The target is 6,7-dimethyl-8-ribityllumazine synthase from the Peronosporaceae, an enzyme of riboflavin synthesis. The site is a helical face with neighbouring strands and loops, and the binder is a nanobody, numbered sequentially along its chain. Every structure and binding effect described here is computed, not measured.

Target sequence: MPGEIKQHALDALSSRKTDGKGLRVAIVHAKWNAEVVNSLVSAAKTELLRAGVAERDVVVADVSGAYELPYAASRLISSQKLDAVICVGTLIKGDTMHFEYICEAVSQGIMRVQLDTGVPVLFGVLTVLNEQQAKDRAGLSDKGHNHGTEWAQTAVEMARLREATLKGGCPMRPHEQLPYHSLTSCPFFTVSTWLHIATLGALGFVAASVAKKLA

Starting nanobody: QVQLQESGGGLVQAGGSLRLSCAKSGRTAKIVLMGWFRQAPGKEREFVAAIFWKGGSTNYADSVKGRFTILRDKGMNTAYLQMNSLEPEDTAVYYCAADIVLPGRTGIELFWGQGTQVTVSS

This is the structural model for those sequences.
């Protein structure tokens, strides 16, 4: 079967899902509900380190509130090479008059950034009914665990999925399971396109720059 | 001022035990997490163990699970790393690390201890 090479890449993914070595991951977090958010961020960072992400490759940044998370994730992705972003925040019903609108906007904004950029963006935003629920999910009570750990584990898994599918996604491979084998369905599908990309790649390097707006 | 004061390192035979301690100074700064990293000669610094201050949950590197135990004494602002069944591969400089919220700040900041040598002879 022509998929044997693709199956080996997917099998290798299963063995690497927990291996964070060589990944660069950003954590961008809101300042609201700081006790909860700080605990979530600390847990996520610790789990990335345990998984093998180097300390220098864990980028931490803050923003005013959860509404700013999708924009910050988008800007961090476009300004440097990231393998995943974890957006961390806490929204408690009753903190604002428009709790449901903010939750919707943040949730959809984060999904859009992920799909538009091809970089995993984890929705690490608690959307809870009261403060105790937030504390329980942030490891601040006797009963709960810290969801930040799970978000970091997912970030590593998704970064490895992206890596595996990019490596196995040679633009000219005819047995990729695309609905149509068209040169237009592959980003590097024409001889002209390949020559143009190779020329630009050989001639230029655009240094990523990050506009650091720390609050 | 926040400082992390470490103690407890030294030389031990394989199979032996050591206990490291790390105490935070600074009364008003709040600990979110304390733990240890280690760095062997020629290697990158790697995570060892951490404990979350309020909830008490722990996280360990796979290489030390079952042999090392991290504990905290909230009253003394001190974490302990009990290292049992030590192996020559555990030889490294051990660094205490903490995520701390300084007074007047909203985010965590990472602080490091000075490092303590642990040498396990075969």
């Amino acid at each position: 079967m022509p998929g044997e090479i693709k199956q080996h890449a997917l099998d290798a993914l299963s063995s690497r899902k927990t291996d964070g070595k060589g990944l660069r991951v950003a954590i961008v977090h809101a300042k609201w509900n700081a006790e909860v958010v700080n605990s979530l961020v600390s847990a996520a960072k610790t789990e990335l380190l345990r998984a093998g992400v180097a300390e220098r490759d864990v980028v931490v940044a803050d923003v005013s509130g959860a509404y700013e998370l999708p924009y910050a994730a988008s800007r961090l992705i476009s300004s440097q090479k990231l393998d995943a972003v974890i957006c961390v925040g806490t929204l408690i019903k009753g903190d604002t008059m428009h709790f449901e609108y903010i939750c919707e906007a943040v949730s959809q904004g984060i999904m859009r950034v992920q799909l538009d950029t091809g970089v995993p963006v984890l929705f690490g935003v608690l959307t809870v009914l009261n403060e105790q629920q937030a504390k329980d999910r942030a490891g601040l009570s006797d009963k709960g665990h810290n969801h930040g750990t799970e978000w970091a584990q997912t970030a590593v898994e998704m970064a490895r999925l992206r890596e595996a599918t990019l490596k196995g996604g040679c633009p000219m491979r005819p047995h990729e399971q695309l609905p149509y084998h068209s040169l237009t369905s592959c980003p590097f599908f024409t001889v002209s396109t390949w020559l143009h990309i190779a020329t630009l790649g050989a001639l230029g390097f655009v240094a990523a720059s990050v506009a650091k707006k720390l609050a | 001022q926040v400082q992390l004061q470490e103690s407890g390192g030294g030389l031990v035979q394989a199979g032996g035990s050591l206990r490291l301690s790390c105490a935070k100074s600074g009364r008003t700064a709040k600990i979110v997490l304390m733990g240890w990293f280690r760095q062997a000669p020629g290697k990158e610094r790697e995570f060892v163990a951490a404990i979350f201050w309020k909830g008490g949950s722990t996280n360990y590197a796979d290489s030390v699970k079952g042999r090392f135990t991290i504990l905290r004494d909230k009253g003394m602002n001190t974490a302990y790393l009990q290292m049992n069944s030590l192996e020559p591969e555990d030889t490294a400089v051990y660094y205490c690390a903490a995520d701390i919220v300084l007074p007047g700040r909203t985010g965590i900041e990472l602080f490091w201890g000075q490092g303590t040598q642990v040498t396990v002879s075969s």

The target's helix runs past Glu35, Asn38, Ser42, Lys45 and Thr46 to Arg50, with the loop from Ala138 to Asn146 alongside. Each design is made from, and compared with, the best one so far, called the parent. Edited residues always belong to the binder.

What does Ile108→Val do in CDR3, where the isoleucine rests against the target's Asn38, Val41 and Ser42? The design is a poorer predicted binder, and the start remains the parent. Valine reaches only Asn38, so the missing carbon probably costs some packing along the helix.

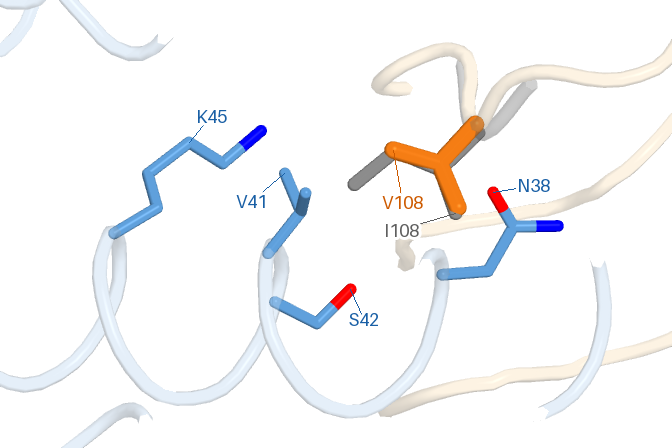
Ile108→Val beside target Asn38, Val41, Ser42 and Lys45, with the old side chain gray, the new one orange and the target's residues blue. In every panel, a dashed line is a polar contact in that particular model; the text goes by what most predictions agree on, which may be fewer bonds.

How does Asp99→Met fare, given that this CDR3 aspartate hydrogen-bonds to the target's Ser42 and forms a salt bridge with its Lys45? The edit is predicted to be very damaging and is dropped. No reliable complex emerges. Methionine cannot keep the salt bridge, and in this parent it may gain too little in return.

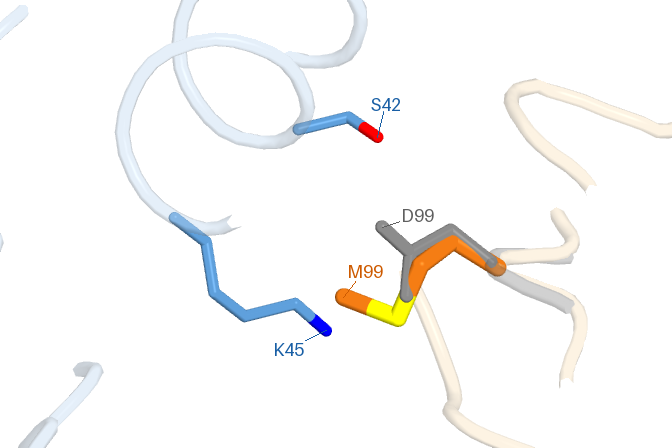
Asp99→Met laid onto the parent's pose, with target Ser42 and Lys45.

In CDR2, Lys54 pairs with the target's Glu35 and lies against its Leu140, so what follows from Lys54→Arg? By the model, the design is far less likely to bind, and its placement is uncertain. The charge is unchanged, so arginine's broader tip may be what fits badly. Lysine stays.

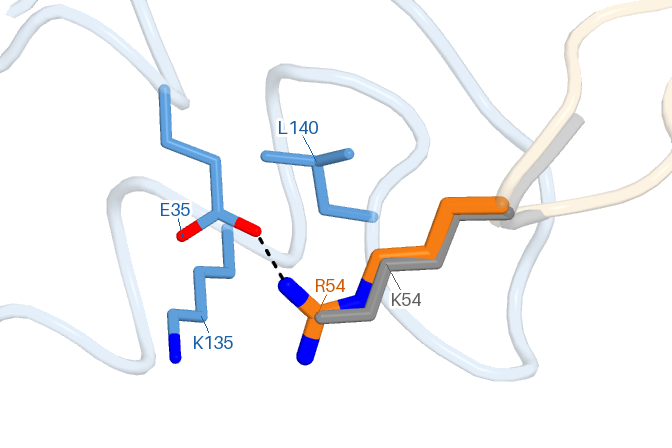
Lys54→Arg with target Glu35, Lys135 and Leu140.

What happens when Asp99→Glu comes with Leu110→Glu? The aspartate holds the target's Ser42 and Lys45, while the CDR3 leucine only grazes its Lys45 and Glu55. The modelled interaction gets much weaker, with no dependable pose, and neither edit is kept. A longer acid at 99 might be misaligned, or Glu110 might be repelled by Glu55, but the two effects cannot be separated.

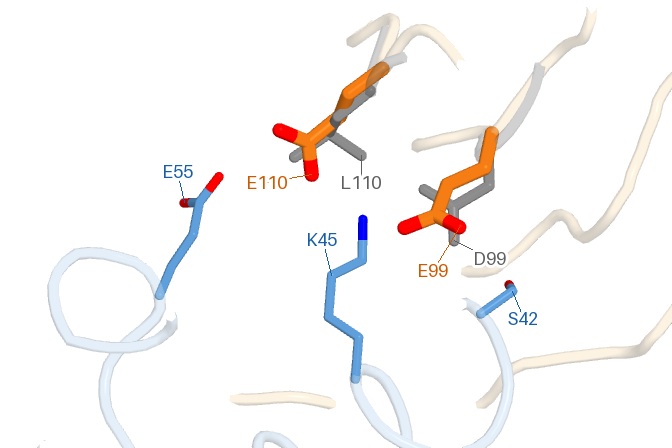
Asp99→Glu and Leu110→Glu laid onto the parent's pose, with target Ser42, Lys45 and Glu55.

What about Phe52→Gln together with Ile108→Val? The CDR2 phenylalanine lies on the target's Ser42 and Ala43, and the isoleucine on its Asn38, Val41 and Ser42. This design is a better predicted binder and becomes the parent. Gln52 packs against and hydrogen-bonds to the target's Asn146, while Val108 again touches only Asn38. The binder's Gly55 gains a backbone hydrogen bond to the target's Gly139, its Leu33 shifts from Thr46 to Ser42, and its Asn59 also leaves Thr46. Since valine alone was unfavourable, the gain probably comes from glutamine, whose amide suits the polar loop.

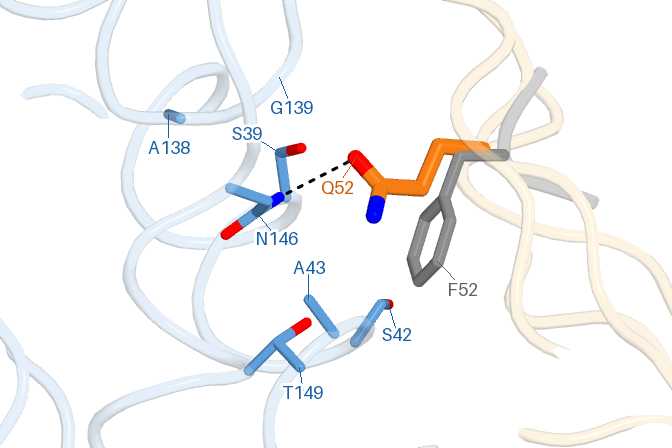
Phe52→Gln with target Ser42, Ala43, Gly139 and Asn146.

Ala50 in CDR2 makes only glancing contact with the target's Thr46, so how does Ala50→Glu turn out? It is predicted to diminish binding sharply and is set aside. The model cannot settle on a complex, perhaps because a larger, charged side chain lacks room or a partner here.

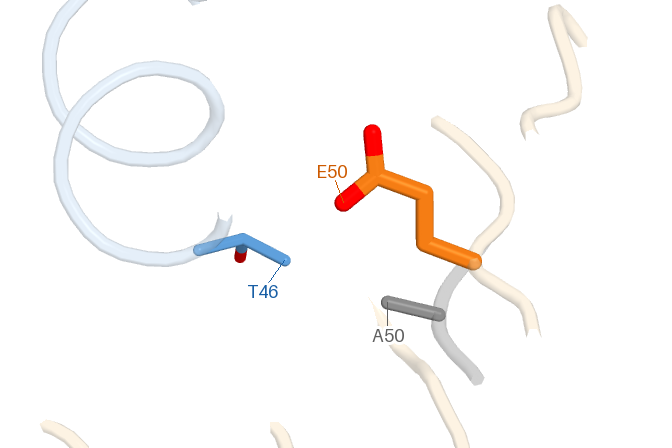
Ala50→Glu with target Thr46.

What comes of Asp99→Leu with Val108→Ile, when the aspartate engages the target's Ser42 and Lys45 and the valine meets its Asn38? The result is a far poorer predicted binder without a trustworthy pose, so the parent stands. Leucine gives up the polar bonds and its branched shape may fit poorly, though the restored isoleucine could share the responsibility.

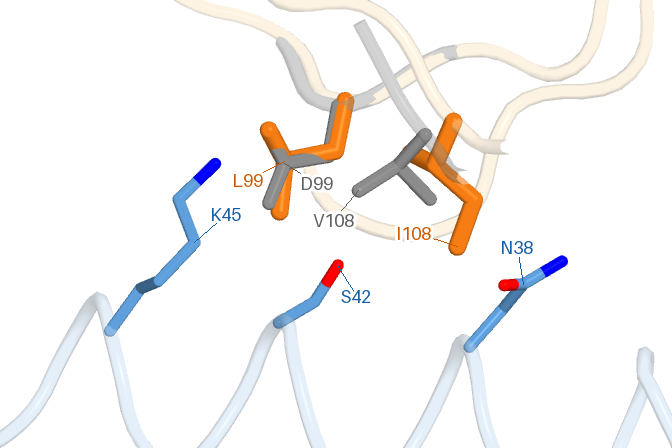
Asp99→Leu and Val108→Ile laid onto the parent's pose, with target Asn38, Ser42 and Lys45.

How does the interface respond to Val101→Asn, at a CDR3 position that just brushes the target's Asn38? The modelled interaction weakens greatly, no clear docking is found, and valine is retained. So light a contact does not explain the loss. Valine may help to shape the binder's own loop.

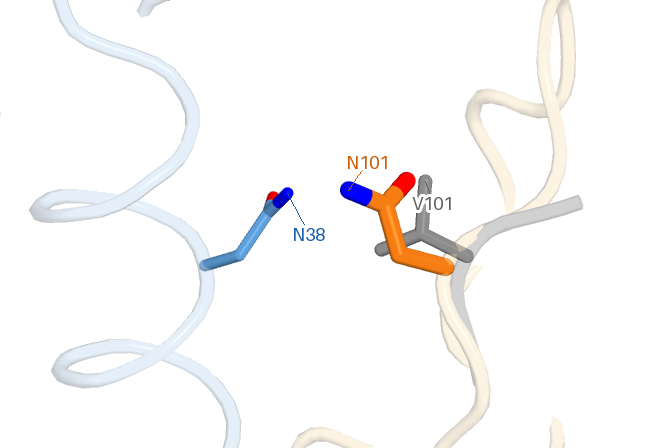
Val101→Asn laid onto the parent's pose, with target Asn38.

And Val32→Ala, in CDR1, where the valine sits against the target's Asn38? This design is much less likely to bind, by the model, and is discarded. With no firm pose to inspect, a plausible reading is that alanine is too short to reach the helix.

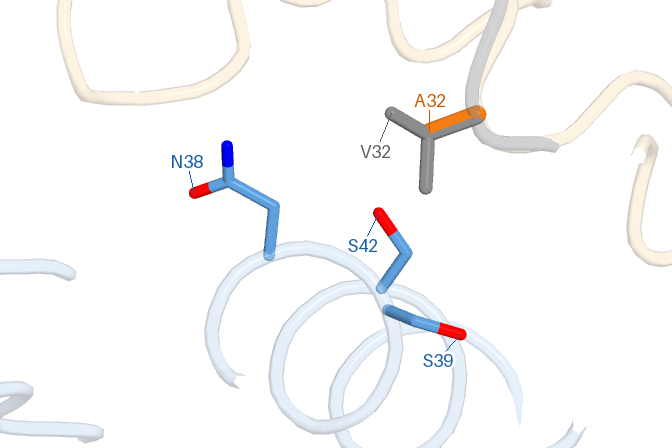
Val32→Ala laid onto the parent's pose, with target Asn38, Ser39 and Ser42.

Val108 also leans on the target's Asn38, so what is the effect of Val108→Asp? It is predicted to be severely damaging, leaving the binding position unresolved, and the parent is unchanged. Both isoleucine and valine have supported a complex here, which suggests that the spot favours a nonpolar side chain over a charge.

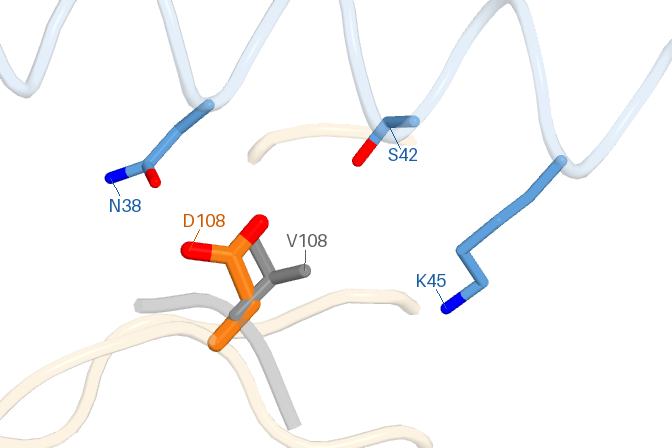
Val108→Asp laid onto the parent's pose, with target Asn38, Ser42 and Lys45.

What does Asp99→Met do in the parent carrying Gln52 and Val108, where the aspartate still bonds to the target's Ser42 and Lys45? Here it is predicted to boost binding, and it is carried forward. Methionine packs against both residues, plausibly using the hydrocarbon stem of the lysine. The binder's Val32 moves from the target's Asn38 to Ser39 and Ser42, and its Glu44 gains a salt bridge to the target's Lys21. Meanwhile, the binder's Arg45 loses its pairing with the target's Glu55, and its Asn59 loses a hydrogen bond to Glu47. The same edit fared badly in the starting design, so the changes at 52 and 108 may allow a seating that accommodates methionine.

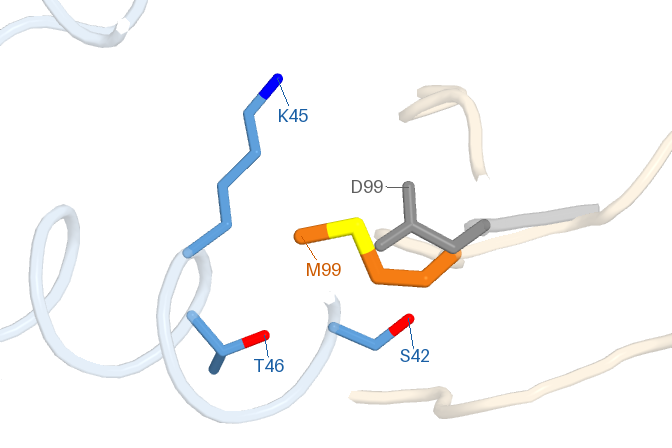
Asp99→Met with target Ser42, Lys45 and Thr46.

Leu33 in CDR1 now lies across the target's Ser42 and Thr46, so where does Leu33→Glu lead? The modelled interaction gets stronger, and this design is the new parent. Glutamate hydrogen-bonds to both residues while still packing on Thr46. The binder's Thr106 also gains contact with the target's Lys31, and its Val108 with Ser42. The likely advantage is that a carboxylate can satisfy hydroxyl groups that leucine merely covers.

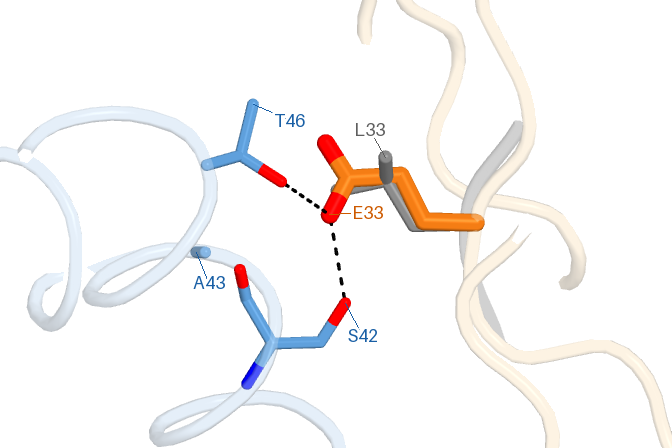
Leu33→Glu with target Ser42, Ala43 and Thr46.

What follows from Thr106→Ser in CDR3, where the threonine touches the target's Lys31 and hydrogen-bonds to its Asp62? The design is a much poorer predicted binder, has no convincing pose, and is not kept. Serine retains the hydroxyl, so threonine's methyl group may matter, for packing or for steadying the loop.

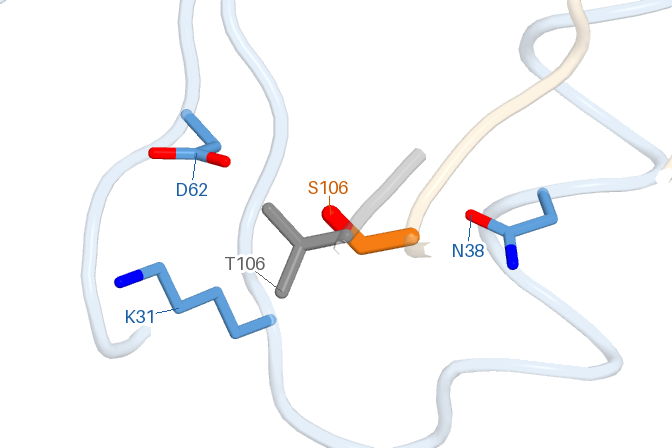
Thr106→Ser with target Lys31, Asn38 and Asp62.

How do Glu33→Thr and Met99→Asp behave together? The glutamate bonds to the target's Ser42 and Thr46, and the methionine rests on its Ser42 and Lys45. The pair is predicted to be tolerated, with binding about unchanged, so the parent stays. Thr33 bonds only to Ser42, while Asp99 recovers its hydrogen bond to Ser42 and its salt bridge with Lys45. The binder's Phe47 and Asn59 gain packing on the target's Leu49 and Arg50 respectively, but its Val108 leaves Ser42 and its Trp112 loses a hydrogen bond to Glu55. These gains and losses may roughly cancel.

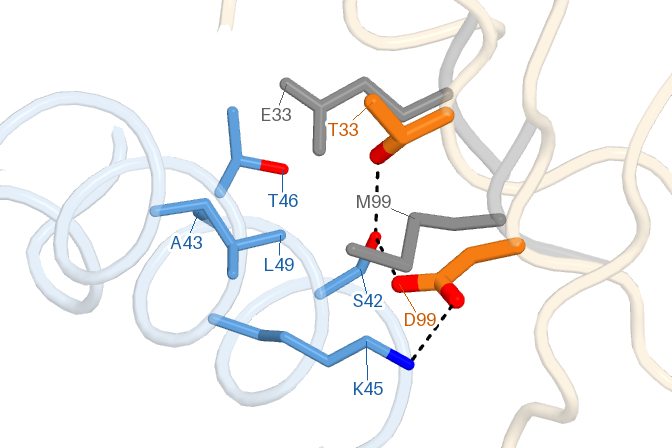
Glu33→Thr and Met99→Asp with target Ser42, Lys45 and Thr46.

What does Gly107→Tyr bring to CDR3, where the glycine only skims the target's His29 and Asn38? It is predicted to diminish binding greatly, no credible complex forms, and glycine stays. The ring may be too bulky, or the loop may need glycine's backbone freedom.

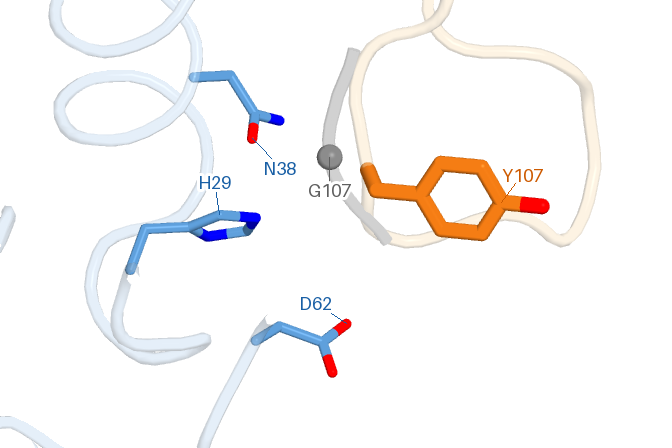
Gly107→Tyr laid onto the parent's pose, with target His29, Asn38 and Asp62.

The best design overall carries Leu33→Glu, Phe52→Gln, Asp99→Met and Ile108→Val. It is a far better predicted binder than the start, and its interface is modelled with confidence.

Final nanobody: QVQLQESGGGLVQAGGSLRLSCAKSGRTAKIVEMGWFRQAPGKEREFVAAIQWKGGSTNYADSVKGRFTILRDKGMNTAYLQMNSLEPEDTAVYYCAAMIVLPGRTGVELFWGQGTQVTVSS

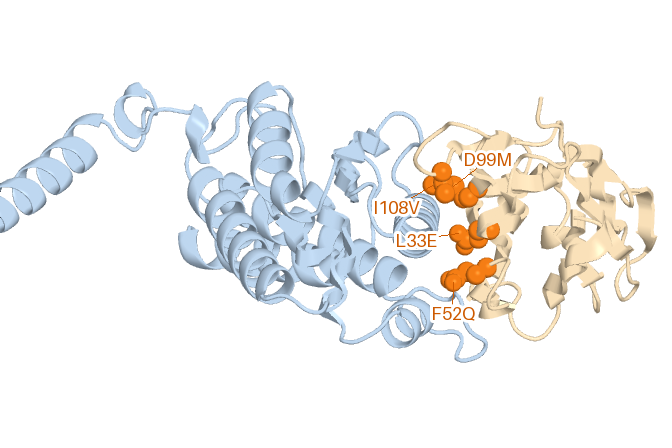
The whole final complex, with the target pale blue, the binder pale orange and the side chains that differ from the start as orange spheres.

The predictions favour a binder that covers the target's helix around Asn38 and Ser42 with modest nonpolar side chains, here valines at 32, 101 and 108, and offers the hydroxyls of Ser42 and Thr46 a hydrogen-bonding partner such as Glu33. Binder position 99 can meet the target's Lys45 through methionine packing or an aspartate salt bridge, depending on the surrounding residues. At the edges, the model favours the binder's Gln52 against Asn146, its Lys54 against Glu35, and its Thr106 against Lys31 and Asp62. The framework's Phe37 and Phe47 cover the target's Leu49 and Arg50, though neither was varied.

The predictions argue against acids at binder positions 50 and 108, a bulky ring at 107, asparagine at 101 and a shorter side chain at 32. Even the conservative swaps to arginine at 54 and serine at 106 are disfavoured, so this site appears to ask for the right shape as well as the right chemistry.